Target, the DUF3291 domain-containing protein from Streptomonospora litoralis: MLNRMSDHRLAQLNIAALKAPLDDPALADFVALLDPINALAEASPGFVWRYVDENGADATAARPFGDDLIVNFSLWADRDSLWNFTYRSGHLDLLRRRREWFTRMAAAHQVMWWVPAGRIPTIEEAGERLALLRANGPSPEAFTFTDSYPPPSAPPTTAETGTPETATRAGAGLTPPRPASPSSS

Starting minibinder: SEEEEDEKTLDEFDEIEDKMFEDFEKDLEESGGKNEEEVFMKYHKSALEYLKLAEAFAQRRARRQ

Predicted starting complex, target first:
């Protein structure tokens, strides 16, 4: 009973540069936090879906950002839901200790955008949105927490690209991906 | 150089963020489990102010390129 009238969901990608390989003892505490943090995200109000994070087990060769950049990619009901998960929950343990595990990045490394309800965004799409943010700054197509935009003014829901909005509850038949560290720091 | 100035700015951001976490943890300990909502709201305000500075820096740096 969750197919309500919201026409869009908030996609979020962040990337982070690891100081060492995931199997290095220096990252053991970070790796130990991945399962609890994934469970926390999946239990958080407004959670919709997360990308499977192969860095937790083994890196795959198909990452658009390179094997030494960990990817956190998820879908949320709205900005407040993502914000509360990021800055109010046990996720704060990752934020506090981020410099133990990650190198800092001067370029934008987190991006948000709206997707129609029922559609699951791809990593390729996420990379394009990050590139757009880096090239143009925040816009309705690619934005940030502090320069955010409302969902597009939607025409009536249509079947132009994918499934009806009623099909996308995370955990319904799919193993959700694990979020890694927050990149908002 | 611009690169050296950028690194100094990032060092300043690290100091701000560290102070923010230190104040948050101190406030939580002093609350003793009471008024935690007020402590989180103060921290959230600080986090948003920090993000504004970091995002403005990223935008200014991108325009120089």
């Amino acid at each position: 009973m969750l197919n309500r009238m919201s026409d869009h969901r908030l996609a979020q990608l962040n990337i982070a540069a690891l100081k060492a390989p995931l199997d290095d003892p220096a990252l053991a505490d970070f790796v130990a936090l991945l399962d609890p943090i994934n469970a926390l995200a999946e239990a958080s109000p407004g959670f919709v879906w997360r990308y499977v994070d192969e860095n937790g087990a083994d890196a795959t060769a198909a990452r658009p950002f390179g094997d030494d950049l960990i990817v956190n990619f998820s879908l949320w009901a709205d900005r407040d839901s993502l914000w509360n998960f990021t800055y109010r929950s046990g996720h704060l343990d990752l934020l506090r200790r981020r410099r133990e595990w990650f190198t800092r990045m001067a370029a934008a490394h987190q991006v948000m955008w709206w997707v129609p309800a029922g559609r699951i965004p791809t990593i390729e799409e996420a990379g394009e949105r990050l590139a757009l943010l880096r090239a143009n700054g925040p816009s309705p197509e690619a934005f940030t927490f502090t320069d955010s935009y409302p969902p597009p003014s939607a025409p009536p829901t249509t079947a132009e690209t994918g499934t009806p909005e009623t099909a996308t509850r995370a955990g319904a038949g799919l193993t959700p991906p694990r979020p890694a560290s927050p990149s908002s720091s | 150089s611009e690169e050296e100035e950028d690194e100094k700015t990032l060092d300043e951001f690290d100091e701000i963020e560290d102070k923010m976490f230190e104040d948050f943890e101190k406030d939580l300990e002093e609350s003793g489990g009471k008024n935690e909502e007020e402590v989180f709201m103060k921290y959230h305000k600080s986090a948003l102010e920090y993000l504004k500075l970091a995002e403005a820096f990223a935008q200014r740096r991108a325009r120089r390129q």

Nothing was measured at the bench; every structure and outcome below was computed.

## Mutant 1: H44W

His44, on the binder's second helix, lay against target Trp83, Tyr87 and Arg88, hydrogen-bonding to Trp83 and the Tyr87 backbone. Here H44W sharply lowered predicted binding. The complex could not be modelled reliably. Tryptophan was probably too bulky to reproduce histidine's fit and hydrogen bonds.

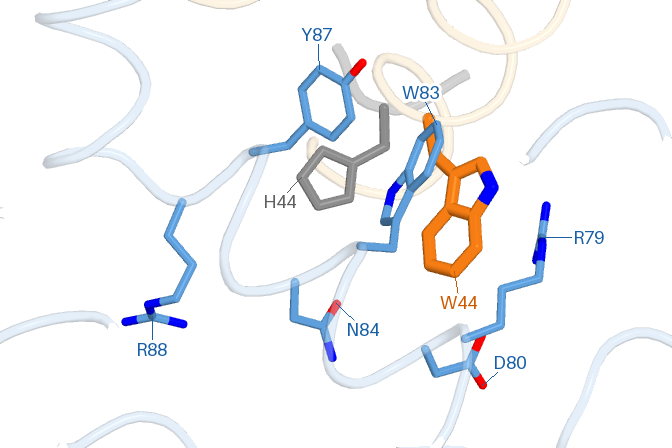
H44W near target Trp83, Tyr87 and Arg88, with the old side chain gray, the new one orange and target residues blue. Here and below, any dashes link polar atoms that lie close in one sampled model; the description keeps to bonds found in a majority of the models.

## Mutant 2: A47L

Binder Ala47, a turn further along, touched target Trp83 and Tyr87. A47L made for a worse predicted binder. No dependable binding mode emerged, so the cause was uncertain, though leucine's shape may have fitted poorly against the two rings.

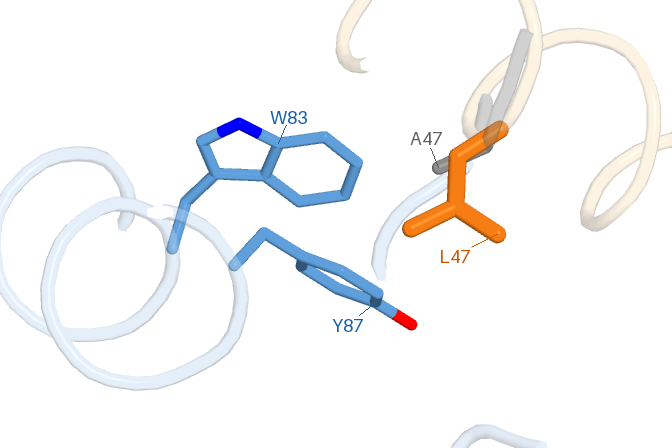
A47L laid onto the earlier design's pose, beside target Trp83 and Tyr87.

## Mutant 3: Y43M

Binder Tyr43 rested on target Tyr87 and Leu92. The Y43M variant was predicted to bind far less strongly. Its placement on the target was unresolved; flexible methionine may have lacked the support of a flat, rigid ring. The starting design remained the current lead.

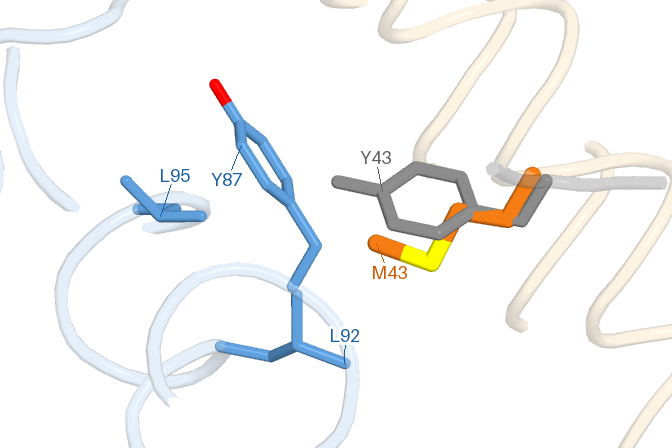
Y43M laid onto the earlier design's pose, near target Tyr87, Leu92 and Leu95.

## Mutant 4: A54F

Ala54, later in the binder's second helix, had no consistent contact with the target. Here A54F greatly raised predicted binding, and the mutant became the current lead. Phe54 reached target loop residues Ala106, Ala107 and His109, probably covering surface that a methyl group could not. The binder's first helix also gained contacts with target Arg98 and Arg99.

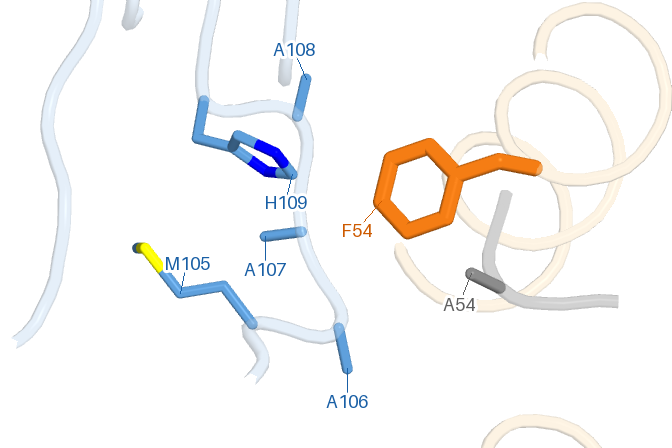
A54F beside target Ala106, Ala107 and His109.

## Mutant 5: E17Y and A47I

Glu17, on the binder's first helix, formed salt bridges with target Arg98 and Arg99, while binder Ala47 had no persistent contact in the current lead. The pair made for a better predicted binder, and both substitutions were carried forward. Tyr17 lay against target Leu95 and Arg98, and Ile47 against target Trp83 and Tyr87. Added nonpolar contact plausibly outweighed the lost salt bridges, but neither substitution could be credited alone. Isoleucine branches nearer the backbone than the earlier leucine and may have fitted better, although the surrounding sequence also differed.

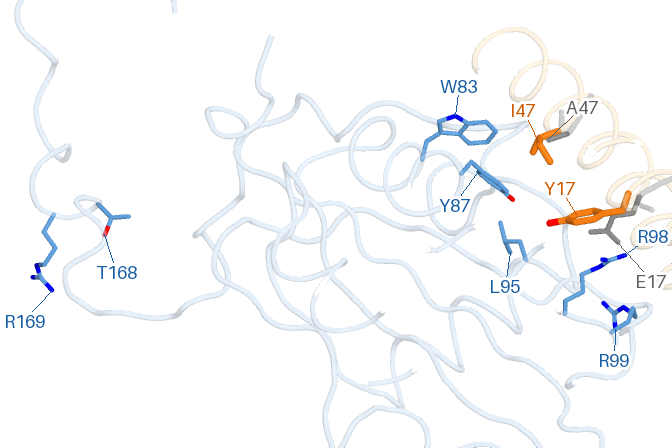
E17Y and A47I with target Leu95, Arg98, Trp83 and Tyr87.

## Mutant 6: F40Y

Binder Phe40 leaned on target Arg88. The F40Y variant was expected to bind about as strongly as the current lead and was not kept. Tyr40 held the same contact, suggesting that the added hydroxyl contributed little.

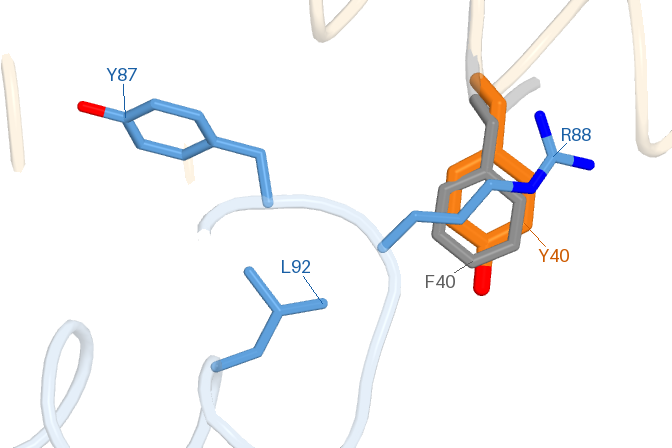
F40Y near target Tyr87, Arg88 and Leu92.

## Mutant 7: F21L

Phe21, on the binder's first helix, covered target Leu92, Leu95 and Arg96. Here F21L kept predicted binding roughly steady, and the current lead stood. Leu21 retained target Leu95 and Arg96, but the binder shifted: its His44 lost target Tyr87, while its Leu48 gained target Phe145 and Thr146. These changes may have offset one another.

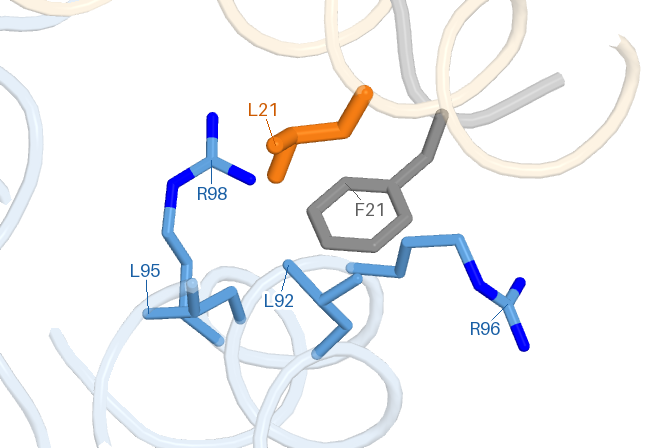
F21L beside target Leu92, Leu95 and Arg96.

## Mutant 8: E37Y

Glu37, early in the binder's second helix, formed a salt bridge with target Arg88. E37Y made for a worse binder in the predictions. Tyr37 found no lasting partner, binder Phe40 lost target Arg88, and binder His44 lost its backbone hydrogen bond to target Tyr87. The charge pair had probably steadied this whole patch.

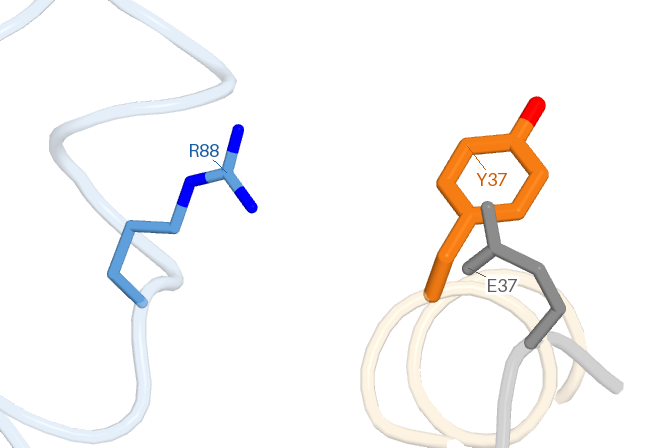
E37Y beside target Arg88.

## Mutant 9: Y17H and R61L

Binder Tyr17 touched target Leu95 and Arg98, and binder Arg61, near the C-terminus, touched target Ala106. The double variant was predicted to bind less strongly. His17 hydrogen-bonded to target Arg98 but missed Leu95. Leu61 kept target Ala106, yet binder Phe54 and Phe57 lost contacts with that loop. Thinner packing at either site could have been responsible.

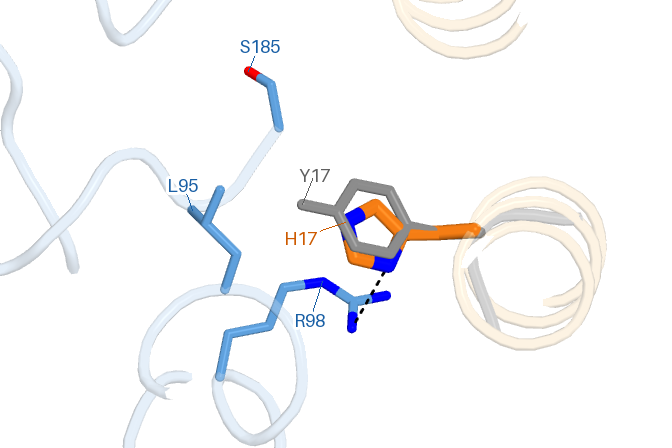
Y17H near target Leu95 and Arg98.

## Mutant 10: E25D

Glu25, on the binder's first helix, paired with target Arg96. Here E25D left predicted binding essentially unchanged and was not adopted. Asp25 preserved the salt bridge, so charge seemed to matter more than side-chain length.

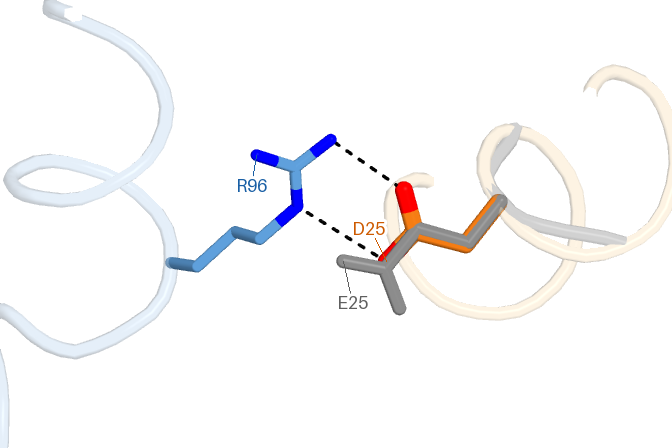
E25D beside target Arg96.

## Mutant 11: L51F and R61A

Binder Leu51 sat against target Phe145 and Thr146, and binder Arg61 against target Ala106. Together the substitutions made for a worse predicted binder. Phe51 contacted target Tyr87 instead, Ala61 only grazed target Ala106, and binder Phe54 lost target Ala107. Weaker contact with both loops was a plausible cause, though the two effects were not separated.

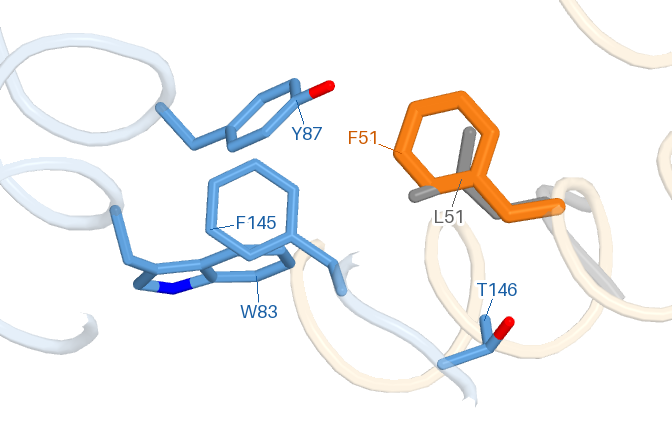
L51F among target Trp83, Tyr87, Phe145 and Thr146.

## Mutant 12: Y17I and E25R

Binder Tyr17 lay on target Leu95 and Arg98, and binder Glu25 bridged to target Arg96. This variant was expected to bind less strongly. Ile17 scarcely reached target Arg98, and Arg25 made no stable contact. Losing the ring, placing a positive charge near target Arg96, or both could explain the decline.

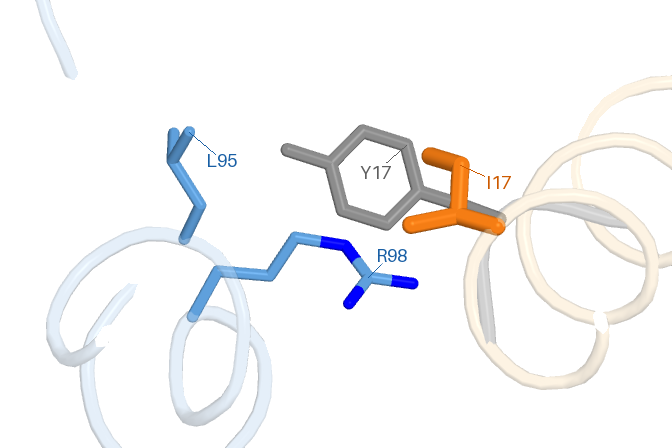
Y17I near target Leu95 and Arg98.

## Mutant 13: F54D

Binder Phe54 rested on target Ala107 and His109. Here F54D lowered predicted binding. Asp54 merely brushed target His109. As with the original alanine, a short side chain apparently could not cover this loop, and a carboxylate was a poor match for its alanines.

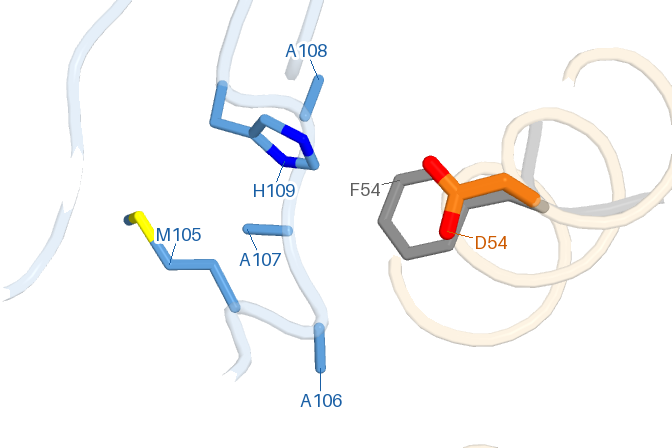
F54D beside target Ala106, Ala107 and His109.

## Mutant 14: F57L

Phe57, late in the binder's second helix, contacted target Ala106. F57L made for a worse predicted binder. Leu57 hardly met that residue, and although binder Phe54 picked up the contact, this apparently did not replace the larger ring's reach.

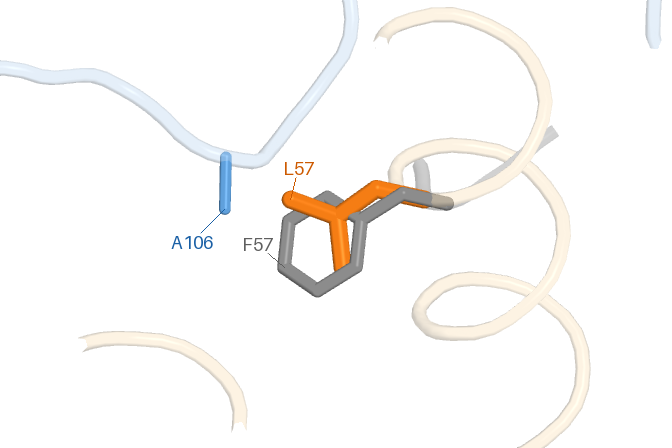
F57L beside target Ala106.

## Mutant 15: D18G and H44M

Binder Asp18 formed a salt bridge with target Arg98, and binder His44 held its contacts and hydrogen bonds around target Trp83, Tyr87 and Arg88. The double variant was predicted to bind far less strongly. Gly18 lost the salt bridge, and Met44 kept only nonpolar contact with target Trp83. The loss agreed with H44W in suggesting a specific need for histidine, but glycine could also have destabilized the first helix.

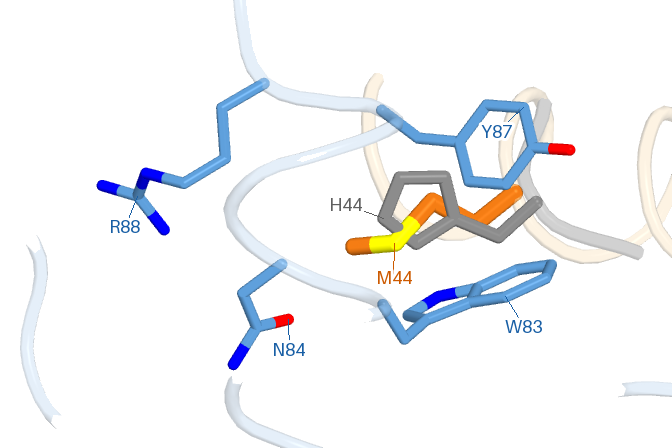
H44M near target Trp83, Tyr87 and Arg88.

## Mutant 16: Y43F

In the current lead, binder Tyr43 touched only target Leu92. Here Y43F raised predicted binding and was kept. Phe43 made the same contact, so the contacts did not explain the gain. Considered alongside Y43M, it suggested that this nonpolar spot favored an aromatic ring without a hydroxyl.

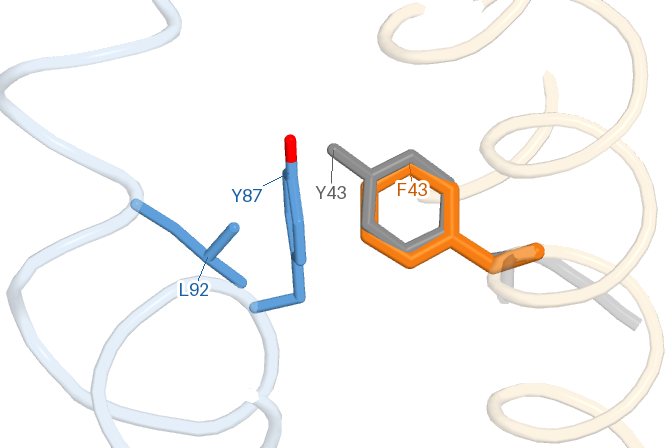
Y43F near target Tyr87 and Leu92.

## The best design

Mutant 16 was best overall, combining E17Y, Y43F, A47I and A54F. It had a confidently modelled interface and was predicted to bind far better than the starting design.

Final sequence: SEEEEDEKTLDEFDEIYDKMFEDFEKDLEESGGKNEEEVFMKFHKSILEYLKLFEAFAQRRARRQ

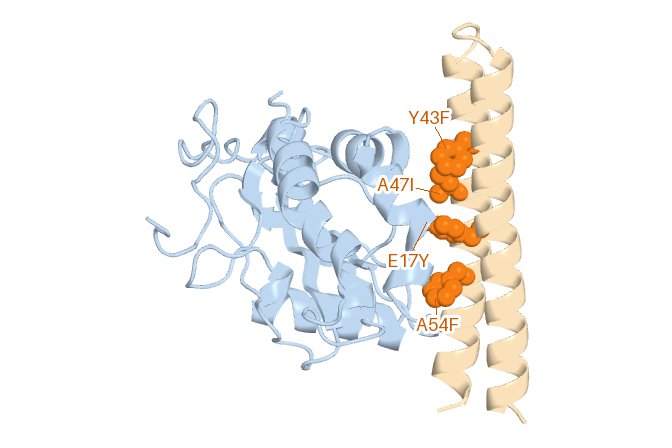
The final complex, with the target pale blue, the binder pale orange and side chains that differ from the start as orange spheres.

## What the target wants

The predictions favored a largely nonpolar second helix built around binder His44, which hydrogen-bonded to target Trp83 and the Tyr87 backbone. Binder Phe43 suited target Leu92, and binder Phe54 and Phe57 covered the target loop from Ala106 to His109. Binder Tyr17 against target Arg98 and Ile47 against target Trp83 and Tyr87 were favored as a pair. Acidic binder residues complemented the target's arginines: Glu37 met Arg88, either acid at 25 met Arg96, and Glu7, Asp11, Asp14 and Asp18 served the Arg98, Arg99 and Arg104 cluster, though these four were not tested individually. Binder position 21 tolerated leucine, and 40 tolerated tyrosine.

The predictions argued against replacing binder His44, losing the rings at 43, 54 or 57, removing the charge at 37, or using leucine at 47. Smaller residues at 17 or 61, glycine at 18, arginine at 25 and phenylalanine at 51 also looked unfavorable, but only on the evidence of double mutants.